User: How can an antibody grip a patch where greasy and aromatic side chains mingle with charges and exposed backbone? Burying the nonpolar parts risks stripping water from the polar ones. That is the problem on YunG, from Pseudomonadota.

Target: MTTGCPSLIGLYHKLRDAWSAETSSQWRSDNPAAGQCSVTALVIQDELGGGILKTDVNGAWHFYNQVDGRRVDFTMSQFDSPIGYDDLPSNRQEAFSDTSARQYELLLGLVRSGKRPS

Starting Fv: VH: QVQLVESGGGVVRPGRSLRLSCAASGFTFSDYAMNWVRQAPGKGLEWVAYISPDGSLKYYRDSVKGRFTISRDDSKNTLYLQMNSLRTEDTAVYYCARALLSDPDGERNENWIDVWGLGTTVTVSS VL: DIVMTQSPLSLSVTPGEPASISCRSSQSVQIADDNNLLDWYLQKPGHSPQLLIYLASNRASGVPDRFSGSGSGTEYTLKISRVEAEDVGVYYCMQSFIFPYTFGQGTKLEIK

Structure prediction before any mutation:
Amino acid sequence: MTTGCPSLIGLYHKLRDAWSAETSSQWRSDNPAAGQCSVTALVIQDELGGGILKTDVNGAWHFYNQVDGRRVDFTMSQFDSPIGYDDLPSNRQEAFSDTSARQYELLLGLVRSGKRPS
Amino acid sequence: QVQLVESGGGVVRPGRSLRLSCAASGFTFSDYAMNWVRQAPGKGLEWVAYISPDGSLKYYRDSVKGRFTISRDDSKNTLYLQMNSLRTEDTAVYYCARALLSDPDGERNENWIDVWGLGTTVTVSS
Amino acid sequence: DIVMTQSPLSLSVTPGEPASISCRSSQSVQIADDNNLLDWYLQKPGHSPQLLIYLASNRASGVPDRFSGSGSGTEYTLKISRVEAEDVGVYYCMQSFIFPYTFGQGTKLEIK
């Protein structure tokens, strides 16, 4: 995927609309991004390519992406205050240690179908 | 050429219901997310509700949840807002607004309100 | 909810002079480097709002080049290089980052 991919902002809105308690048990209606960072980083890589990055936030890994040289963090809204970005290299194996195949497959399916299950 | 025209506003007493309609023309309605935005007399803009292009996702501001229902009928190119249990604080001009969530061809993926209707006035008073 | 705070709330400008309006968000509305979910609208007296600037810095179709937007993260600015009589109205910033979408309070621009 290139930086000119017209789906970046569209992908953000699809992911935001798809996050639920089924894609992370930490989900809340007042914090939809809670617990979604690893599953979201995996789906972003599937749809836009690029790499997975990580940074330490209060002793836990926060996963996000680098797409065509740009930092992409769709789940930063889960945090109450600004975070620092170490931009450390990560990978799918590390991100999957923080989520499940079921949650990942559900989120990917929602993004690709454009339909939320009832 | 692109046009949004609201109707269904009026004067009602608190506790009553109204249904707003927004007729869309000049674009492929089913490709767009839609919003309702309102403006109380002499006040600023306030987002009310959102509906996704396929109608599967709906979001509301907290003060209208459970009372208002956004819906769409793509066969009629029409957006609706069903407003139940109206309160005096719902008094406003209601605007229908188009949002480009993504281009069907994948060439644009911005989500902003780019086209606004003319507005329809809802007055809730005893 | 993300609170959008505009400054100033009122501006009185001599025609031909510049104007600047700031918008501050209570949290970042940036999703990527150079991608900020912040838009600017103008509501002329007696009219519906119209889009001026989208994604912080892009002029909407038909908007004169005297309008420009900038900023990132939590700080955004709309500039009018030379104010004209037709620019009178109320300017709003809006974030589309998370629901509920929220507007700033509005900045009323008047001609001195």
């Amino acid at each position: 995927m290139t930086t000119g991919c017209p789906s970046l902002i569209g992908l953000y809105h699809k992911l935001r609309d798809a996050w639920s308690a089924e894609t992370s048990s930490q989900w809340r209606s007042d914090n939809p991004a809670a617990g979604q960072c690893s599953v979201t980083a995996l789906v972003i890589q599937d749809e836009l390519g690029g790499g997975i990055l990580k940074t330490d936030v209060n002793g836990a890994w926060h996963f996000y992406n680098q797409v065509d040289g740009r930092r992409v963090d769709f789940t930063m809204s889960q945090f109450d205050s600004p975070i620092g970005y170490d931009d450390l290299p990560s990978n799918r194996q590390e991100a999957f240690s923080d989520t499940s195949a079921r949650q990942y497959e559900l989120l990917l399916g929602l993004v690709r179908s454009g339909k939320r299950p009832s | 050429q692109v046009q949004l025209v609201e109707s269904g506003g009026g004067v009602v007493r608190p506790g009553r219901s109204l249904r707003l309609s927004c007729a869309a023309s000049g674009f492929t309605f089913s490709d767009y997310a839609m919003n309702w935005v309102r403006q109380a007399p002499g006040k600023g803009l306030e987002w009310v509700a959102y509906i996704s292009p396929d109608g599967s996702l709906k979001y509301y501001r907290d003060s209208v949840k459970g009372r208002f229902t956004i819906s769409r009928d793509d066969s009629k190119n029409t957006l609706y807002l069903q407003m139940n249990s109206l309160r005096t604080e719902d008094t406003a001009v209601y605007y229908c607004a188009r949002a480009l969530l993504s281009d069907p061809d994948g060439e644009r993926n911005e989500n902003w309100i780019d086209v606004w209707g003319l507005g329809t006035t809802v007055t809730v008073s005893s | 909810d993300i609170v959008m705070t505009q400054s100033p709330l009122s501006l009185s400008v001599t025609p031909g002079e510049p104007a600047s309006i700031s918008c501050r968000s209570s949290q970042s509305v940036q999703i990527a480097d150079d991608n900020n979910l912040l838009d600017w609208y103008l509501q002329k007296p007696g009219h519906s709002p119209q889009l001026l600037i989208y994604l912080a810095s892009n002029r909407a179709s038909g908007v004169p080049d005297r309008f420009s937007g900038s900023g990132s993260g939590t700080e955004y600015t709309l500039k009018i290089s030379r104010v004209e009589a037709e620019d009178v109205g109320v300017y709003y910033c809006m974030q589309s980052f998370i629901f509920p979408y929220t507007f700033g309070q509005g900045t009323k621009l008047e001609i001195k």

Expert: All structures and outcomes here are computed predictions, untested by experiment. Numbering is sequential along each chain, not by an antibody scheme. Binder residues are labelled heavy or light; unlabelled ones are YunG's. The parent is the best design so far.

User: The first trial puts leucine in place of heavy Ser102, which grazes Gly10, and valine in place of light Phe97, which lies against Tyr12, Met76 and Ser77. Is it correct that this outperforms the start?

Expert: Correct; predicted binding is far better, and this becomes the parent. The valine keeps Met76 and a backbone hydrogen bond to Tyr12, adding one to Arg16. The leucine finds no steady partner, but heavy Glu107 gains a salt bridge to Lys14. Either substitution may help the loops settle.

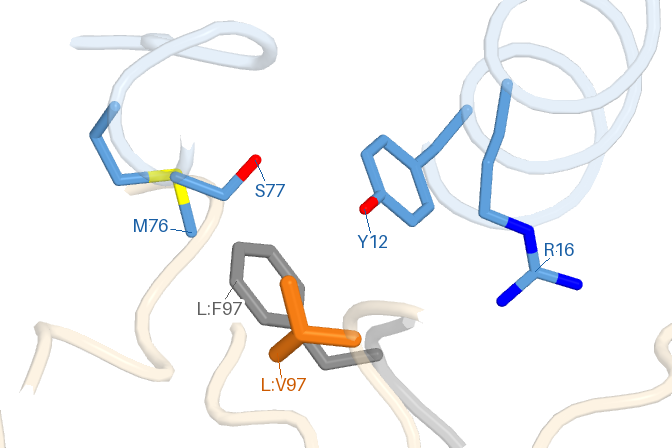
Valine in place of light Phe97, old side chain gray and new orange, with target Tyr12, Arg16, Met76 and Ser77 in blue. The close-ups each come from a single predicted structure, whose polar contacts are dashed; the description keeps to bonds found in a majority of the models.

User: Take aspartate in place of heavy Asn109, valine in place of light Ala32 and tryptophan in place of light Leu37. The originals touch Ile9, Leu8 plus Val72, and Tyr12, respectively. Does that cost any binding?

Expert: Yes, the predicted loss is large. No reliable bound arrangement emerges, so crowding by the larger side chains is only a guess.

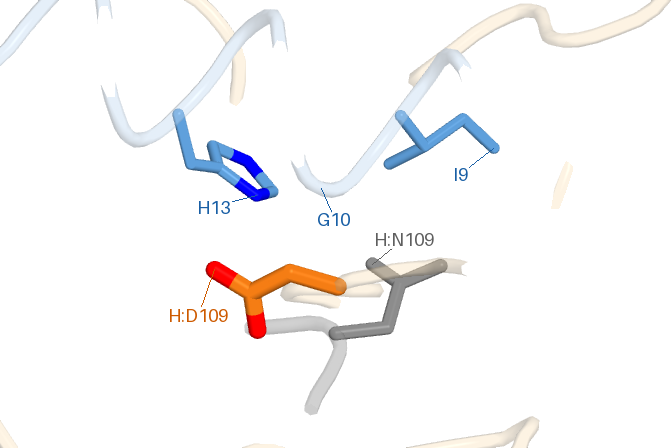
Aspartate in place of heavy Asn109, overlaid on the parent's pose near Ile9, Gly10 and His13.

User: Do isoleucine in place of heavy Asn109 and methionine in place of both light Leu37 and light Ile98 strengthen the hold? The originals meet Ile9, Tyr12, and Arg16 plus Pro32, respectively.

Expert: No, modelled binding weakens. Light Met37 reaches Tyr12 and His13, but the other two only brush YunG, and heavy Asn111 loses its hydrogen bond to His13. Looser packing may be responsible.

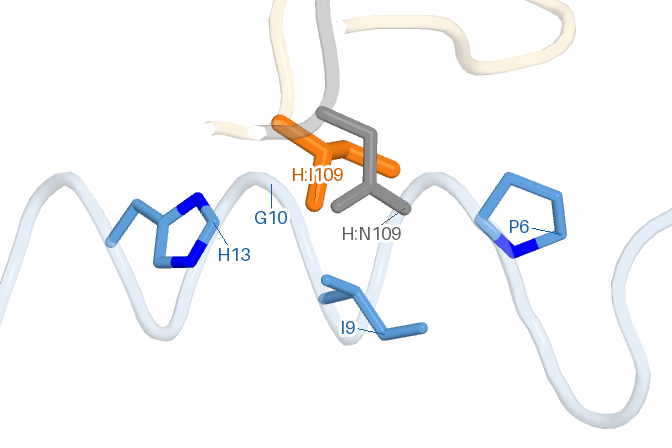
Isoleucine in place of heavy Asn109, near Pro6, Ile9, Gly10 and His13.

User: Quick check on glycine in place of heavy Trp112, which has no steady target contact: gain, loss, or wash?

Expert: A predicted gain, carried forward. Glycine makes no steady contact either, but heavy Leu102 now meets Pro6 and Ile9, and heavy Arg108 forms a backbone hydrogen bond to His13. Light Ser96 and light Tyr101 lose bonds to Arg16. Removing the ring probably lets the third heavy loop reposition.

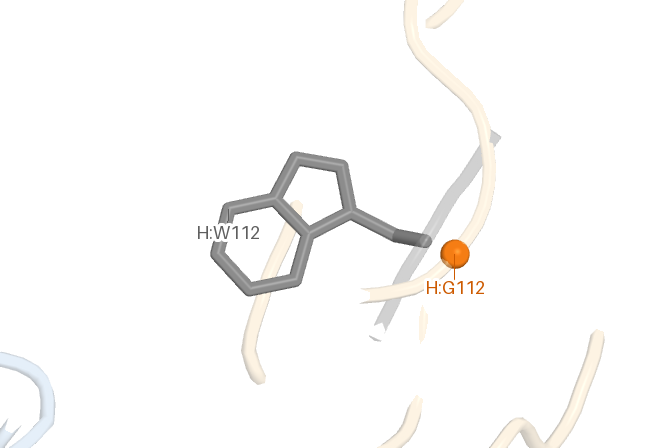
Glycine in place of heavy Trp112, with no target residue close enough to draw.

User: Light Asp33 rests against Arg70 and Arg71, hydrogen bonding to the latter's backbone. With arginine in its place, do we lose affinity?

Expert: Yes, predicted affinity falls steeply. The Arg71 bonds disappear, as does the Lys14 salt bridge. The new positive charge sits near Arg70, which suggests repulsion.

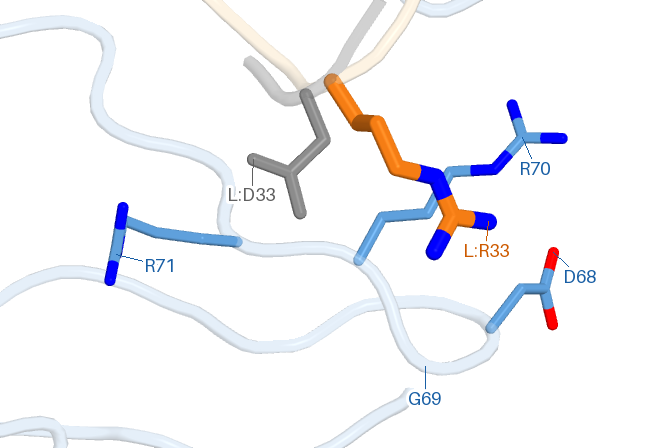
Arginine in place of light Asp33, near Arg70 and Arg71.

User: Consider leucine in place of both heavy Glu110 and light Val29, with phenylalanine in place of light Asp34. The first original skims Ile9 and His13, the second Met76, the third Thr3, Gly4 and Arg70. Does this outperform the parent?

Expert: No, it is predicted to underperform badly. Heavy Leu110 gains a backbone hydrogen bond to His13 while heavy Arg108 loses its own, and both new light residues stay peripheral. Trading acids for poorly buried nonpolar groups may be the cost.

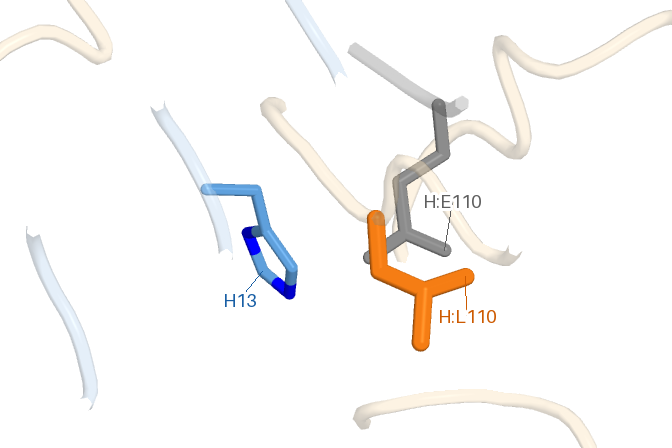
Leucine in place of heavy Glu110, beside His13.

User: What about proline in place of heavy Asp103, which grazes Pro6, leucine in place of light Gln27, which touches Asp80, and glutamate in place of light Asp33, the Arg71 partner? Any cost?

Expert: No cost; computed binding roughly holds, and the parent stays. The leucine spreads over Ser77, Phe79, Asp80 and Ser81, and glutamate preserves the charge and Arg71 bonds. Proline has no steady contact and heavy Leu102 leaves Pro6, so gains and losses may cancel.

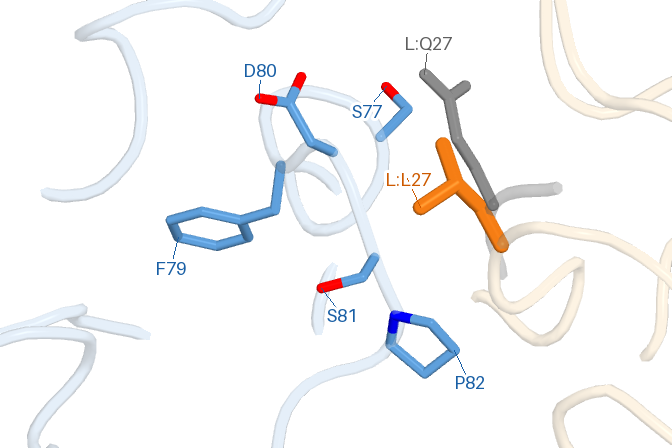
Leucine in place of light Gln27, near Ser77, Phe79, Asp80 and Ser81.

User: Light Ala32 sits against Val72. Does tryptophan in its place strengthen the hold?

Expert: No, predicted binding is much weaker, with no convincing docked structure. Its neighbours both bond to YunG's backbone, probably leaving too little room for a large ring.

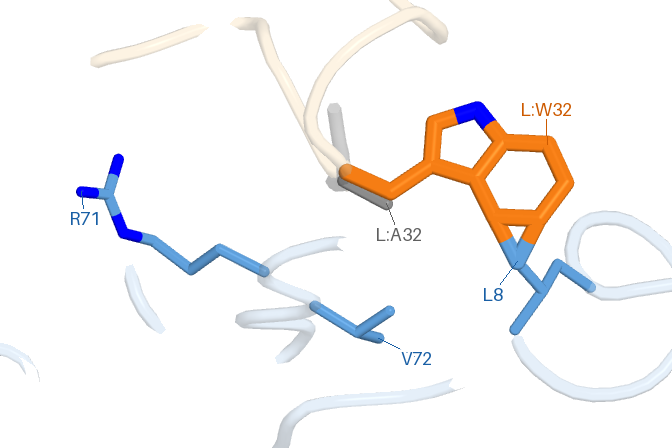
Tryptophan in place of light Ala32, near Leu8, Arg71 and Val72.

User: Now glutamate in place of light Asp34, at the interface's edge, and histidine in place of light Val97, which touches Tyr12 and makes backbone bonds to it and Arg16. Gain, loss, or wash?

Expert: A large predicted loss. The binder cannot be placed reliably, so contacts explain nothing and neither substitution can be singled out.

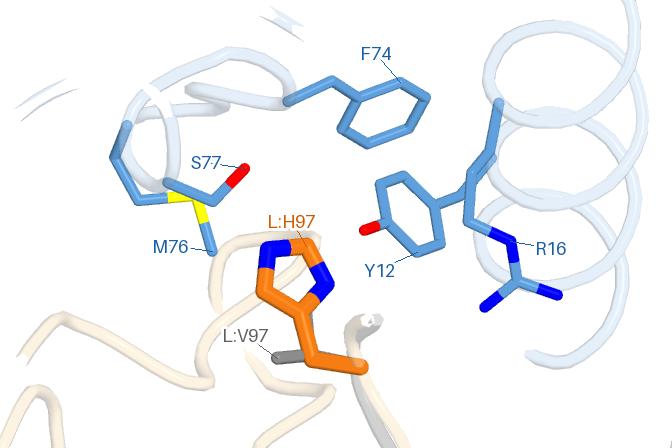
Histidine in place of light Val97, overlaid on the parent's pose near Tyr12, Arg16 and Met76.

User: Suppose we put isoleucine in place of heavy Leu102, glutamate in place of light Asp33 and tyrosine in place of light Leu37. The originals contact Pro6 plus Ile9, Arg70 plus Arg71, and Tyr12. Do we lose affinity?

Expert: Yes, expected affinity drops sharply. The binder shifts: tyrosine meets Ile9 instead of Tyr12, isoleucine lacks steady contact, and heavy Leu57 and heavy Tyr59 leave Asp17. Glutamate again keeps its bonds, making the other two likelier causes.

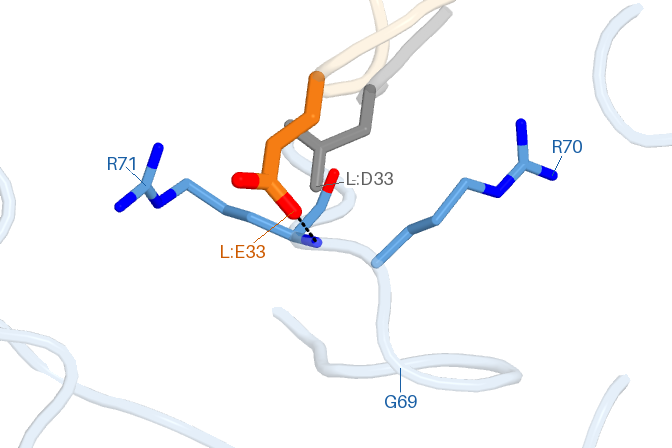
Glutamate in place of light Asp33, near Gly69, Arg70 and Arg71.

User: Heavy Asn109 touches Pro6 and bonds to Gly10's backbone, light Asn35 touches Gly4 and bonds to Cys5's backbone, and light Ile98 meets Arg16 and Pro32. Is it correct that aspartate, glycine and glutamate in their respective places beat the parent?

Expert: No, the variant is predicted to underperform. Aspartate hydrogen bonds to Ser7, but glycine has no steady contact and glutamate only skims Arg16 and Ser77. Lost packing seems to outweigh a new salt bridge from light Asp34 to Arg70.

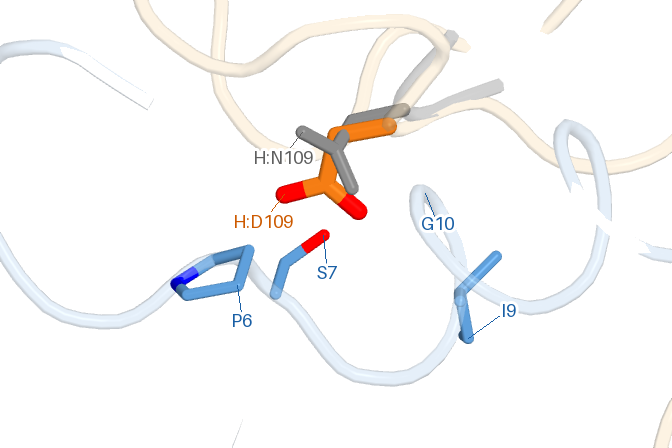
Aspartate in place of heavy Asn109, near Pro6, Ser7, Ile9 and Gly10.

User: Take lysine in place of heavy Leu57, which touches Asp17 and Arg116, valine in place of heavy Asn111, which grazes His13, and isoleucine in place of light Asn35, by Gly4 and Cys5. Does that cost anything?

Expert: No, it gains predicted binding and becomes the parent. Isoleucine nestles among Cys5, Leu8, Ile9 and Arg70, valine reaches Ile9, and lysine lies against Asp17. Covering the helix's nonpolar face plausibly helps, though no substitution is tested alone.

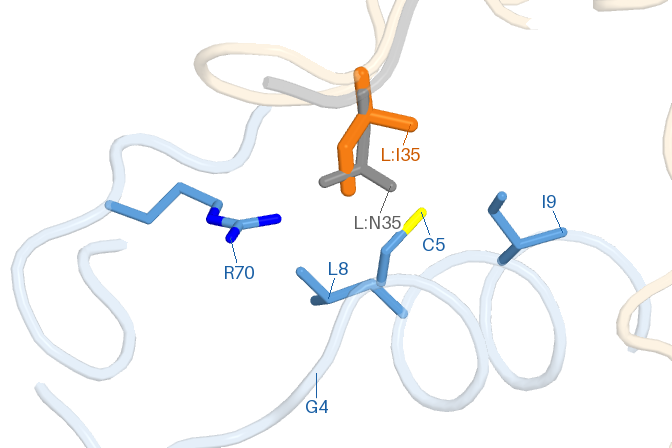
Isoleucine in place of light Asn35, near Cys5, Leu8, Ile9 and Arg70.

User: Heavy Glu110 touches His13. Light Ile31 contacts Tyr12, Phe74 and Met76 and pairs backbones with Asp73, as light Asp33 does with Arg71. Do asparagine, leucine and glutamine in their respective places strengthen the hold?

Expert: No, computed binding weakens. Both light positions keep their contacts, but asparagine hardly reaches His13, and the Lys14 salt bridge goes. Removing two acids may suit this basic neighbourhood poorly.

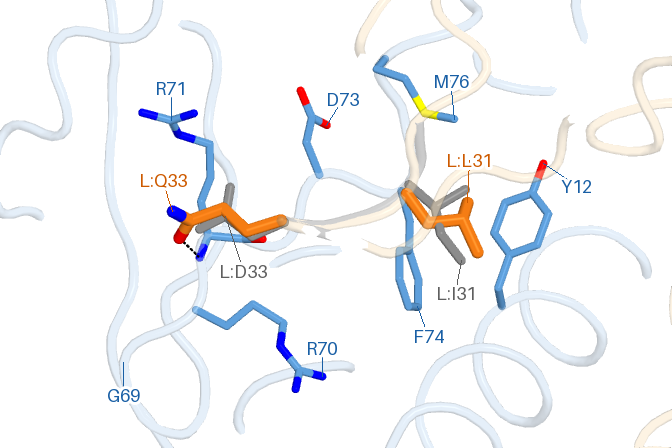
Leucine in place of light Ile31 and glutamine in place of light Asp33, near Tyr12, Arg70, Arg71 and Phe74.

User: Valine in place of heavy Leu102, which touches Pro6, and proline in place of light Ile31, against Tyr12, Phe74 and Met76: gain, loss, or wash?

Expert: A predicted loss. Proline retains those contacts, while valine merely brushes Ile9. Heavy Asp103 leaves Pro6 and heavy Glu107 leaves Lys14, suggesting a loosened heavy loop.

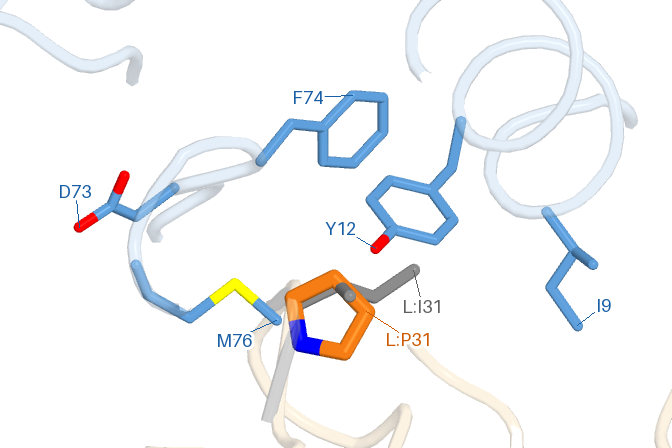
Proline in place of light Ile31, near Tyr12, Asp73, Phe74 and Met76.

User: With asparagine in place of that same light Ile31, and valine in place of light Ile98, which touches Pro32, do we lose affinity?

Expert: Yes, predicted affinity falls greatly, and no dependable complex emerges. A polar amide may suit the Tyr12, Phe74 and Met76 cluster poorly, though valine could contribute.

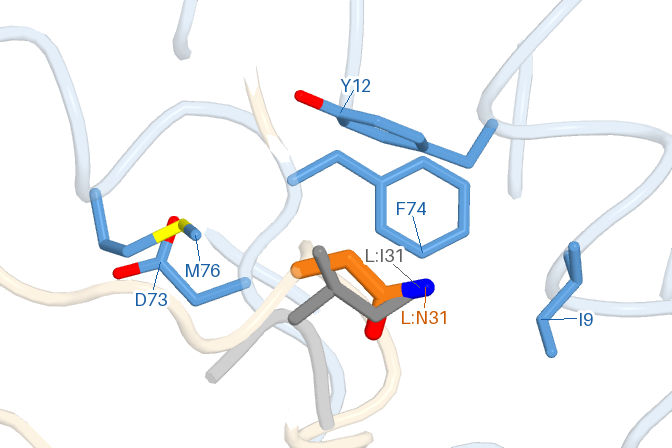
Asparagine in place of light Ile31, overlaid on the parent's pose near Tyr12, Phe74 and Met76.

User: Does aspartate in place of heavy Glu110, against His13, with leucine in place of light Asp33, against Arg70 and Arg71, outperform the parent?

Expert: No, it underperforms in the predictions. Aspartate makes a backbone bond to His13. Leucine keeps the backbone pairing with Arg71 but cannot supply the side-chain hydrogen bond, a plausible cost. Light Tyr101 also loses its bond to Arg16.

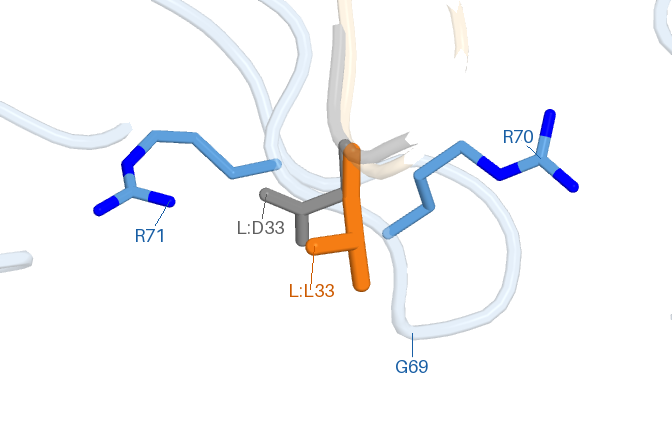
Leucine in place of light Asp33, near Gly69, Arg70 and Arg71.

User: Which design comes out best?

Expert: The twelfth trial's, predicted to bind far better than the start. It carries heavy Lys57, Leu102, Val111 and Gly112, with light Ile35 and Val97.

Final design: VH: QVQLVESGGGVVRPGRSLRLSCAASGFTFSDYAMNWVRQAPGKGLEWVAYISPDGSKKYYRDSVKGRFTISRDDSKNTLYLQMNSLRTEDTAVYYCARALLLDPDGERNEVGIDVWGLGTTVTVSS VL: DIVMTQSPLSLSVTPGEPASISCRSSQSVQIADDINLLDWYLQKPGHSPQLLIYLASNRASGVPDRFSGSGSGTEYTLKISRVEAEDVGVYYCMQSVIFPYTFGQGTKLEIK

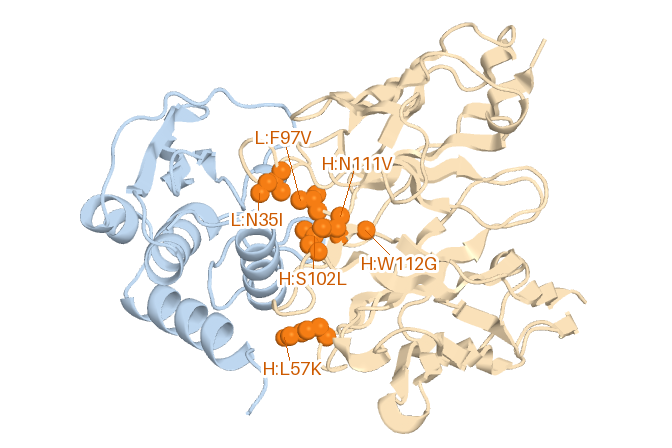
The final complex, with YunG pale blue, the binder pale orange and side chains differing from the start as orange spheres.

User: What does YunG want from a binder?

Expert: The predictions favor a first light loop that pairs with the backbone of Arg71 and Asp73, with a nonpolar side chain at light 31, a small one at light 32 and an acid at light 33. They favor aliphatic residues around the helix: light Ile35 and heavy Val111 on Ile9, heavy Leu102 on Pro6, and light Leu37 and light Val97 on Tyr12. Polar partners complete the site, with heavy Glu107 at Lys14, heavy Tyr59 and heavy Arg108 at Asp17, and light Tyr101 at Arg16.

Single substitutions favor glycine over tryptophan at heavy 112 and warn against tryptophan at light 32 or arginine at light 33. Less certainly, because they come in groups, the others argue against a polar residue at light 31 and aromatic rings at light 37 or 97.